The binder covers a patch on the response regulatory domain of YrkP, an uncharacterized transcriptional regulator from Bacillus subtilis. The patch spans two helices and their adjoining loops, and mixes charged, polar and hydrophobic side chains. All the structures and binding outcomes here are computed, not measured.

Target sequence: RILVVEDDEDIGDLLEESLTRAGYEVLRAKDGKRALQLVNDSLDLVILDIMMPGISGIETCQHIRKSSNVPILFLTARSSTLDKTEGLLAGGDDYMTKPFSEEELHARVIAQL

Starting antibody Fv: VH: DVQLKQSGPGLVQPSQSLSITCTVSGFSLTSYNVHWVRQSPGKGLEWLGVIRTDGKTLYNAAFISRLTISKDNSKSQVFFKMNSLQANDTGIYYCGREYGVWGIDYWGQGTSVTVSS VL: DIQMTQTTSSLSASLGDRVTISCRASQDIKQLLNWYQQKPDGTVKLLIYYADKLQSGVPSRFSGSGSGTDYSLTISNLEQEDIATYFCQQVYSDNATFGGGTKLEIK

A model of the two together, with the target as the first chain:
């Protein structure tokens, strides 16, 4: 079971379609507040966009870590070292830059599972 | 059928330890974190700490020197122990199941604790 | 610690009324705020999570709103069973602090 946290519906739809074809059960959240509601021990992975309105992806990760060690794969439109450093300090596990291939998505998901 | 049932003594002498057992049913301690909260006439509701599914604990800094939370997953039991009780520790102590991040959806019935000489 | 203030400690209203209970945070808590109902017998129930989301099984006459530092719980069409004390709780910081509570009585 994978939680996809992405405010862009097109990117969220793409992620859900690709992961569902690969046999994963997918949950969707379009902001950090909804993501925090859905965190529980039945999740195997969280895919989390860094740039979101309201609670940022970095802040969302920090709050998830209060309750869970669930693997977190960040999605970003940027590959800057600062965002990667802040994500790791907040407790994130890996990064994937947008745009991404389906092959890269599946490889990184498998690596975290 | 989610339930949290609390046991433990209601009357405690000053400087003694408080022990409460929270026995859960309808969910697994390997799937849900459990929180402890107390309610006192002078301070209202106070969050005391949480034990996570993996056994890690986080405590309110004001209580960390005298509070220990532990569990036995196979017995569905969470254990609360607080040392060196004083009169201002009088209150009702609750265990509760985590909802989302640090919300509490199901609460135990409470354990009334009176600290007297 | 983030302080949570419920300035109204006690409130009386009539059956059928609309009641609003306020909660203020000492800093922005980004809607990470829950509302609880404590009945006179001591039982506690989660009503609203994350400022405005209704918990399953809670009557739709309950609603939550707010952002930043200011939050409200609204009860429309007040019923006898709504006699209780209502607490807000922030979960933004590492110490999940509660408001002092608002006791609701029906005339």
């Amino acid at each position: 079971r994978i939680l996809v946290v992405e405010d862009d519906e097109d990117i969220g739809d793409l992620l859900e379609e690709s992961l569902t074809r690969a046999g994963y059960e997918v949950l969707r959240a379009k902001d950090g507040k909804r993501a925090l509601q859905l965190v529980n021990d039945s999740l195997d992975l969280v895919i989390l966009d860094i740039m979101m309105p309201g609670i940022s992806g970095i802040e969302t990760c920090q709050h998830i870590r209060k309750s869970s060690n669930v693997p977190i794969l960040f999605l970003t439109a940027r590959s800057s070292t600062l965002d990667k450093t802040e994500g790791l300090l907040a407790g994130g596990d890996d990064y994937m830059t947008k745009p991404f291939s389906e092959e890269e998505l599946h490889a990184r998901v498998i690596a975290q599972l | 059928d989610v339930q949290l049932k609390q046991s433990g003594p209601g009357l405690v002498q000053p400087s003694q330890s408080l022990s409460i057992t929270c026995t859960v049913s309808g969910f697994s301690l390997t799937s849900y974190n459990v929180h402890w909260v107390r309610q006192s006439p002078g301070k209202g509701l106070e969050w005391l700490g949480v034990i996570r599914t993996d056994g890690k604990t986080l405590y309110n800094a004001a209580f960390i020197s005298r509070l220990t939370i532990s569990k036995d997953n196979s017995k569905s039991q969470v254990f609360f122990k607080m040392n060196s009780l004083q009169a201002n520790d009088t209150g009702i102590y609750y265990c509760g199941r985590e909802y989302g991040v640090w919300g509490i959806d199901y609460w135990g019935q409470g354990t009334s604790v009176t600290v007297s000489s | 610690d983030i302080q949570m203030t419920q300035t109204t400690s006690s409130l009386s209203a009539s059956l059928g009324d609309r009641v609003t209970i306020s909660c203020r945070a000492s800093q922005d808590i980004k809607q990470l705020l829950n509302w609880y109902q404590q009945k006179p017998d001591g039982t506690v129930k989660l009503l609203i999570y994350y400022a405005d989301k209704l918990q399953s099984g809670v009557p739709s006459r309950f609603s939550g709103s707010g952002s930043g530092t200011d939050y409200s719980l609204t009860i429309s069409n007040l019923e006898q069973e709504d006699i209780a004390t209502y607490f807000c709780q922030q979960v933004y910081s590492d110490n999940a602090t509660f408001g002092g509570g608002t006791k609701l009585e029906i005339k």

H: and L: mark the binder's heavy and light chains, and unprefixed residues belong to the target. Numbering runs sequentially along each chain, not by an antibody scheme.

At the start, the light chain lies against K33, L36 and Q37 on one helix and E59, H63 and K66 on the other. Heavy-chain CDR-H3 reaches L36, K66 and S67, while CDR-H2 meets loop residues D41, S68 and N69. Each candidate is compared with the template, meaning the best design so far.

The first candidate, L:Y50K in CDR-L2, scores far below the template. The tyrosine rests against K33, L36 and Q37, whereas the lysine variant cannot be placed reliably on the target. A plausible reason is that it brings a positive charge up to a helix already carrying K33 and R34.

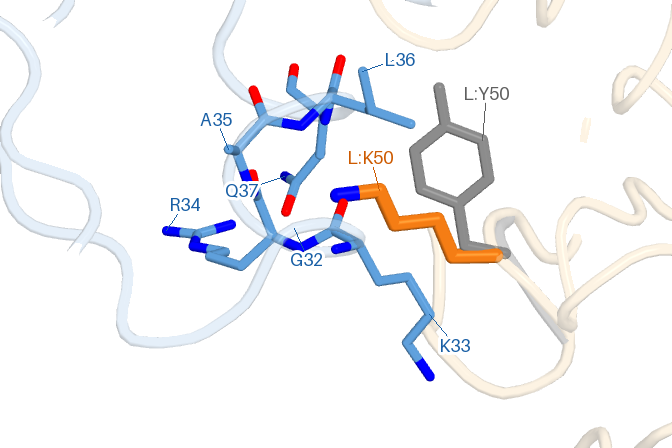
L:Y50K overlaid on the template's pose near K33, L36 and Q37, with the old side chain gray, the new one orange and target residues blue. Throughout, dashed lines are the polar contacts of just the one model drawn; a bond that most other predictions lack is treated as absent in the text.

H:R52K, in CDR-H2, comes out far behind in the prediction. The arginine hydrogen-bonds to N69 and the R65 backbone while lying along S67 and S68. With lysine, the binding geometry is uncertain. The charge is preserved, so the loss probably reflects arginine's longer reach and its flat guanidinium group, which can donate hydrogen bonds in several directions.

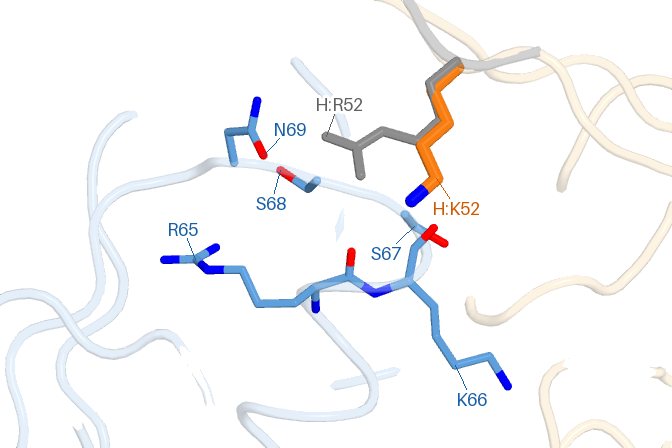
H:R52K superimposed on the template's pose, beside R65 through N69.

For H:Y99E in CDR-H3, the predicted effect is strongly negative. The tyrosine only grazes Q37, and the variant has no dependable placement. So slight a contact does not explain the result, though the ring may help shape the loop.

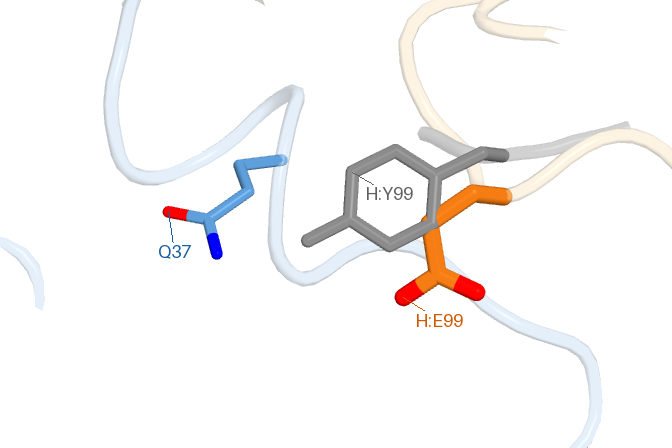
H:Y99E next to Q37, shown in the template's pose.

H:R52Q scores well below the template, with no trustworthy model of the complex. Glutamine can donate hydrogen bonds, but it is neutral and shorter than arginine, and likely cannot span the R65 backbone and N69. Together with the lysine result, this suggests that neither charge nor polarity alone is enough here.

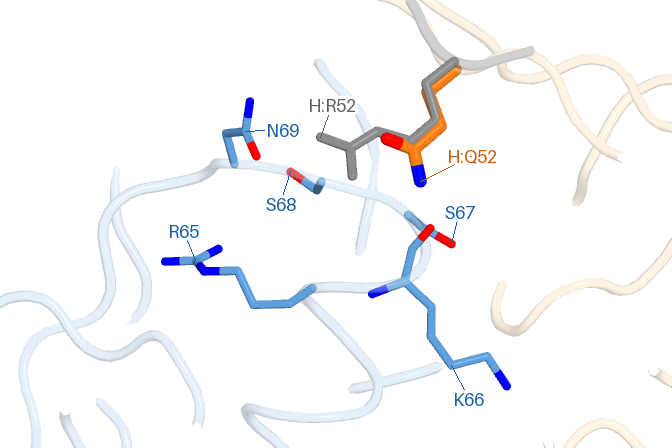
H:R52Q overlaid on the template's pose along R65 through N69.

With H:G100Y in CDR-H3, the candidate falls far behind in the prediction. The glycine sits close to L36, Q37, V39 and S67, touching them only lightly, and the tyrosine variant finds no clear position. There may be no room for a ring, or the loop may need glycine's backbone freedom.

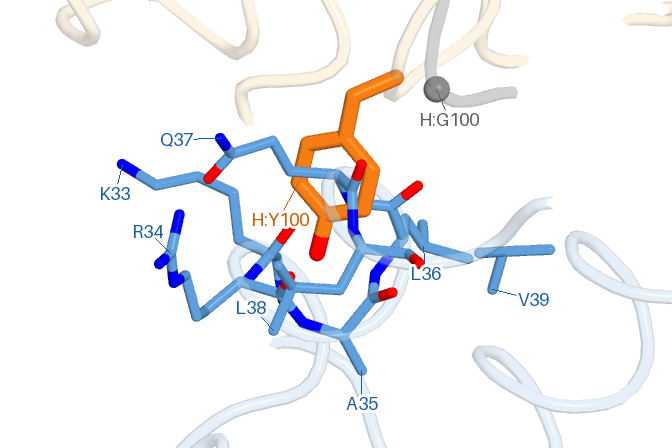
H:G100Y placed in the template's pose against K33 through V39.

The predicted effect of L:S93R, in CDR-L3, is also sharply negative. The serine hydrogen-bonds to K66 through its backbone, and the arginine variant's placement is unresolved. Arginine could in principle make the same backbone bond, so that contact alone gives no explanation. Extra bulk or charge might disturb the loop.

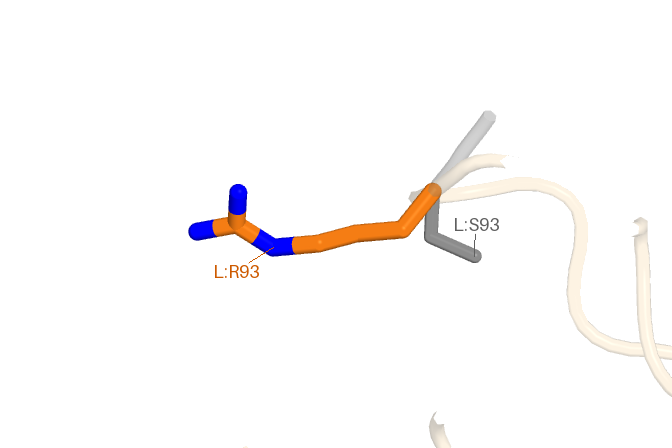
L:S93R in the template's pose, with no target residue near enough to draw.

H:E98N, at the base of CDR-H3, scores far below the template. The glutamate hydrogen-bonds to S67, while asparagine yields no convincing complex. A carboxylate is a good acceptor for a serine hydroxyl, and the shorter, neutral amide probably falls short of replacing it.

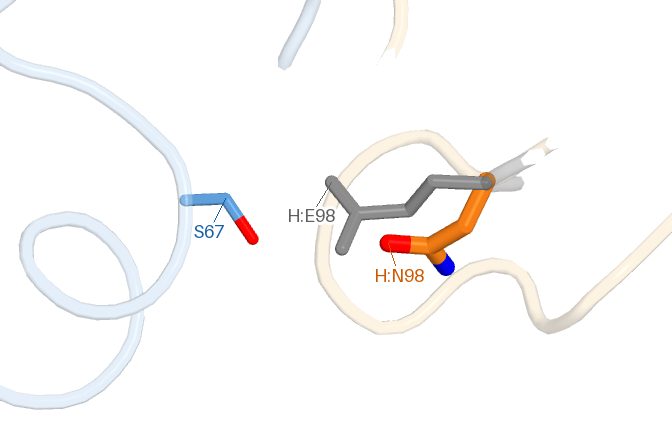
H:E98N superimposed on the template's pose near S67.

H:T53R in CDR-H2 comes out a long way behind in the prediction. The threonine touches D41 and hydrogen-bonds to it. Arginine beside an aspartate might suggest a salt bridge, but the variant has no reliable arrangement in which to see one. The long side chain may not fit so close to this loop.

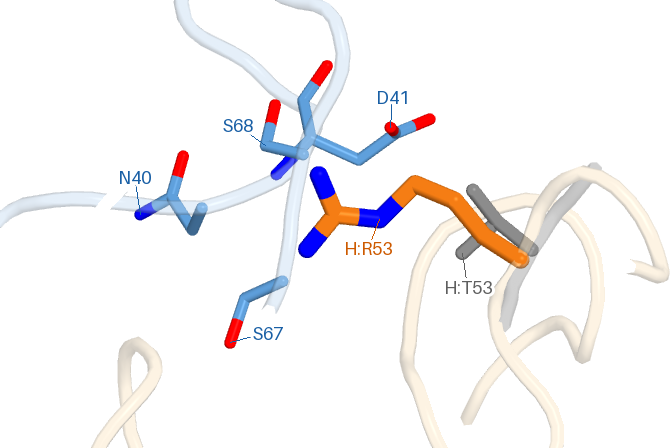
H:T53R overlaid on the template's pose, with N40, D41, S67 and S68.

For H:V101I in CDR-H3, the predicted effect is large and negative. Valine nestles against L36 and S67, and adding a single carbon leaves the complex poorly defined. That suggests a tight space between the two helices.

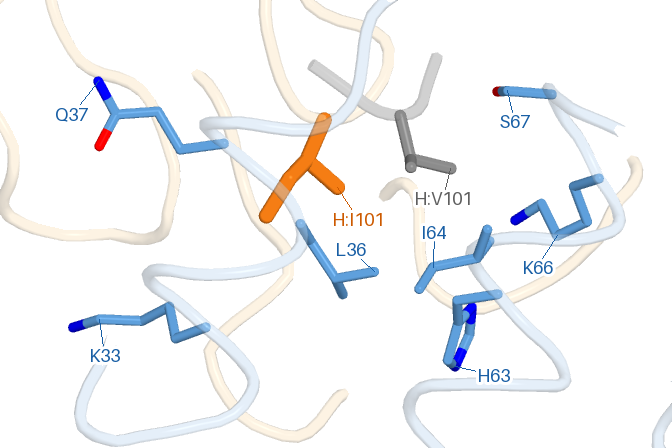
H:V101I in the template's pose, among residues including L36, H63 and S67.

Going smaller with H:V101A likewise scores far below the template and gives no settled placement. Alanine would presumably leave a gap where valine meets L36 and S67. With both directions penalized, the site appears selective for size and shape, beyond mere hydrophobicity.

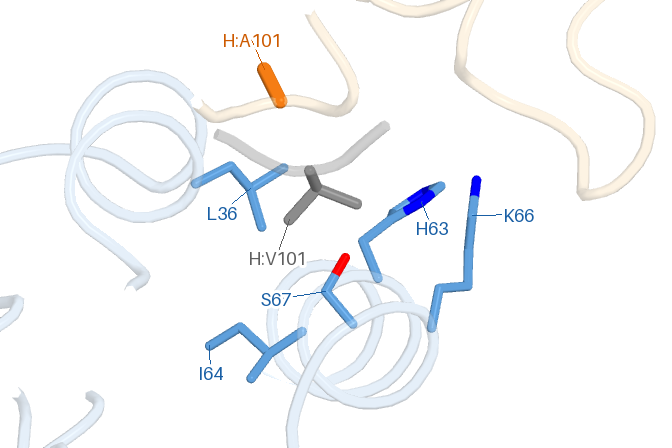
H:V101A overlaid on the template's pose near L36, H63, I64, K66 and S67.

L:Y50T scores above the template. Threonine gives up the tyrosine's contact with L36 but still lies against K33 and Q37, and it adds a hydrogen bond to Q37. Elsewhere, H:T53 loses its hold on D41. The ring is evidently dispensable, and a small neutral hydroxyl seems to suit this helix better than either tyrosine or a positive lysine. This candidate becomes the template.

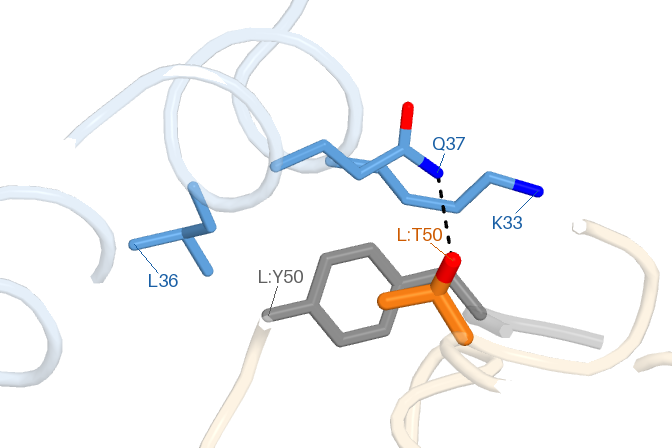
L:Y50T beside K33, L36 and Q37.

On that background, H:L58R in CDR-H2 comes out far behind in the prediction. Leucine leans on K66, and the arginine variant cannot be positioned with any certainty. Replacing a nonpolar neighbor of lysine with another positive charge could cost packing and add repulsion.

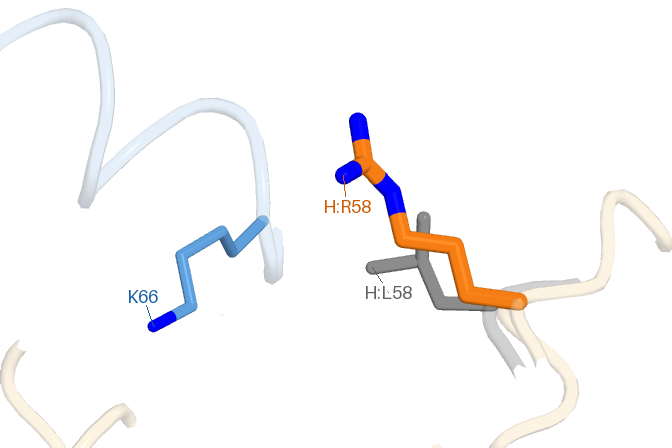
H:L58R next to K66, superimposed on the template's pose.

H:L58Q has a strongly negative predicted effect too, again without a dependable complex. Glutamine is uncharged, so repulsion cannot account for both results. The likelier common cause is losing leucine's nonpolar surface, which suits the hydrocarbon stem of K66.

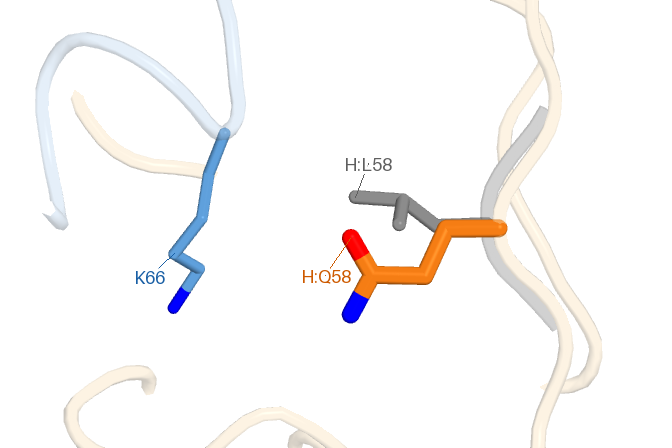
H:L58Q next to K66, shown in the template's pose.

H:R52K, now combined with the carried-forward L:Y50T, scores far below the template. Arginine still links the R65 backbone with N69 and rests on S67, and lysine again leaves the geometry in doubt. The preference for arginine thus holds on both backgrounds.

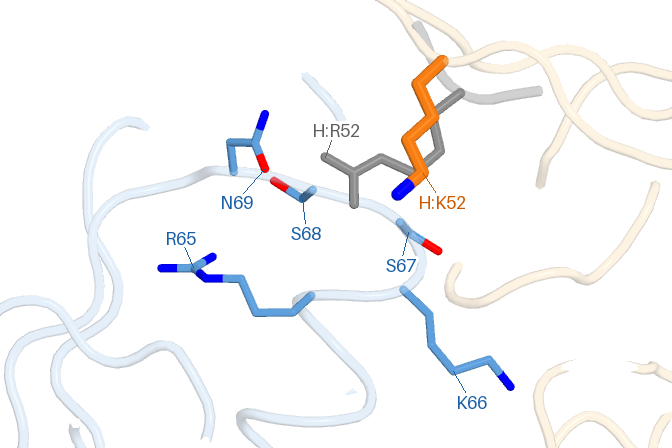
H:R52K alongside R65 through N69.

L:Y92S in CDR-L3 comes out behind in the prediction. The tyrosine hydrogen-bonds to E59, lies against H63 and bonds to that histidine through its backbone. Serine merely brushes H63 and K66. It retains a hydroxyl, but apparently lacks the length to deliver it to E59 and the surface to cover H63.

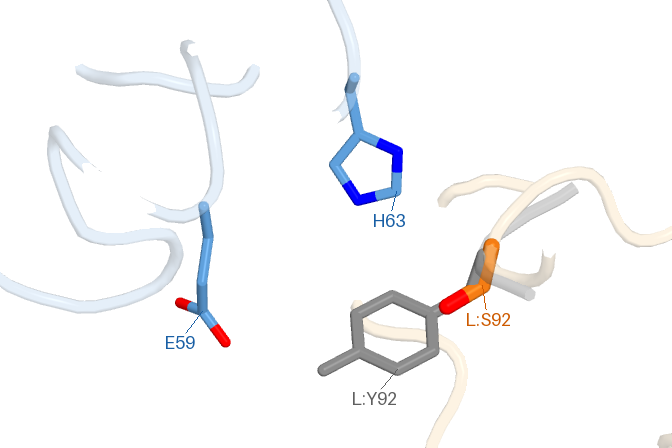
L:Y92S with E59 and H63.

The predicted effect of L:K53E, in CDR-L2, is positive. The lysine sits near R34, a like charge, whereas the glutamate makes only glancing contact with Q37. No salt bridge to R34 appears, so the gain most likely comes from relieving repulsion, perhaps helped by longer-range attraction. The template now carries L:Y50T/L:K53E.

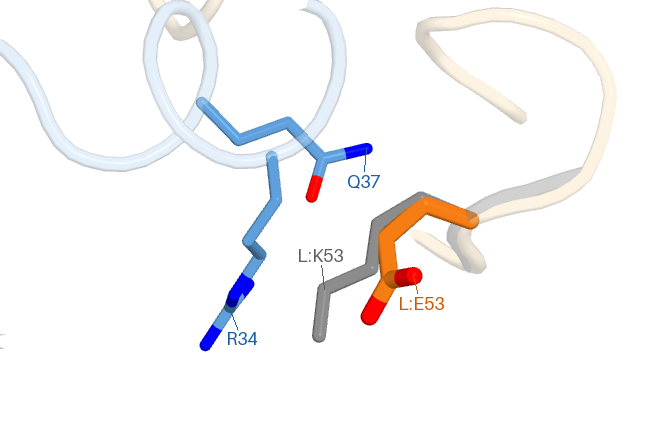
L:K53E near R34 and Q37.

H:G103I in CDR-H3 comes out ahead in the prediction. Neither glycine nor isoleucine keeps steady contact with the target, but the surrounding interface shifts. H:V101 gains a backbone-to-backbone hydrogen bond with L36 and packs against V39, and H:S31 moves into contact with D41. In exchange, hydrogen bonds disappear between H:W102 and S67, the L:Y92 backbone and H63, and the L:S93 backbone and K66. Isoleucine may act indirectly, bracing CDR-H3 so that it seats better. It joins the template.

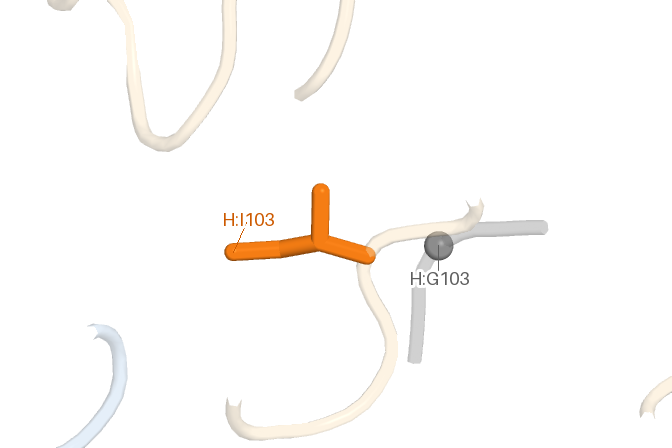
H:G103I, with no target residue close enough to be drawn.

H:V101P scores far below this template. Valine now touches L36, V39, H63 and S67 and makes the backbone bond to L36. Proline retains the packing on L36, V39 and S67 but loses H63 and that bond, plausibly because it has no backbone NH and constrains the loop. The backbone bonds from L:Y92 and L:S93 return without making up the difference. Like isoleucine and alanine, proline seems unable to reproduce valine's fit.

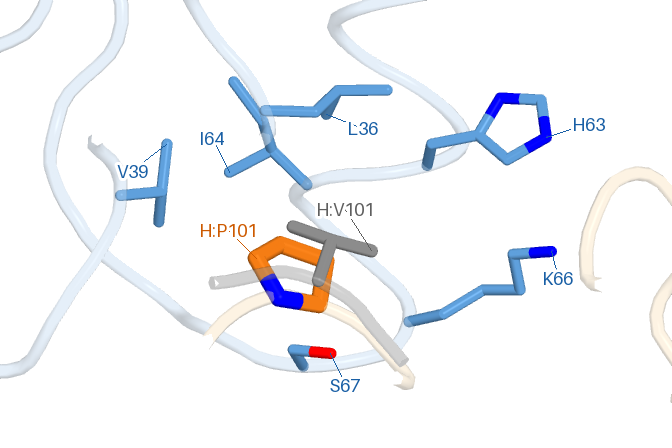
H:V101P among L36, V39, H63, I64, K66 and S67.

The best design overall is L:Y50T/L:K53E/H:G103I. It scores far above the starting antibody, and its interface is modelled with confidence.

Final sequence: VH: DVQLKQSGPGLVQPSQSLSITCTVSGFSLTSYNVHWVRQSPGKGLEWLGVIRTDGKTLYNAAFISRLTISKDNSKSQVFFKMNSLQANDTGIYYCGREYGVWIIDYWGQGTSVTVSS VL: DIQMTQTTSSLSASLGDRVTISCRASQDIKQLLNWYQQKPDGTVKLLIYTADELQSGVPSRFSGSGSGTDYSLTISNLEQEDIATYFCQQVYSDNATFGGGTKLEIK

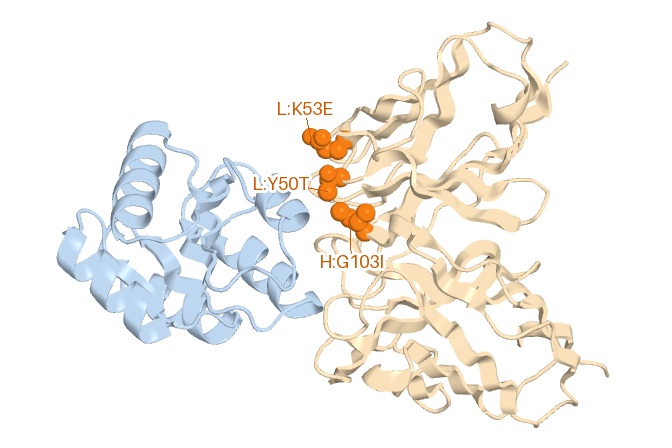
The final complex, with the target pale blue, the binder pale orange and the side chains changed from the start as orange spheres.

For this target, the predictions favor a closely fitted center: valine at H:101 against L36, V39, H63 and S67, with glycine before it and isoleucine at H:103 as probable support. Along the R65 to N69 stretch, they favor arginine at H:52 and glutamate at H:98 for hydrogen bonding, with nonpolar leucine at H:58 against K66. Tyrosine at L:92 suits E59 and H63. The helix bearing K33, R34 and Q37 is best matched by a small hydroxyl at L:50 and an acidic residue at L:53. The model also retains salt bridges from L:D52 to K33 and L:K30 to E59, and L:L32 packing on L36, I55 and H63, though no mutation tests these.

The predictions argue against positive charge at L:50 or L:53, polar replacements for H:L58, resizing H:V101 or making it proline, and bulky side chains at H:53, H:100 or L:93. They also favor leaving H:Y99 in place, little as it touches the target.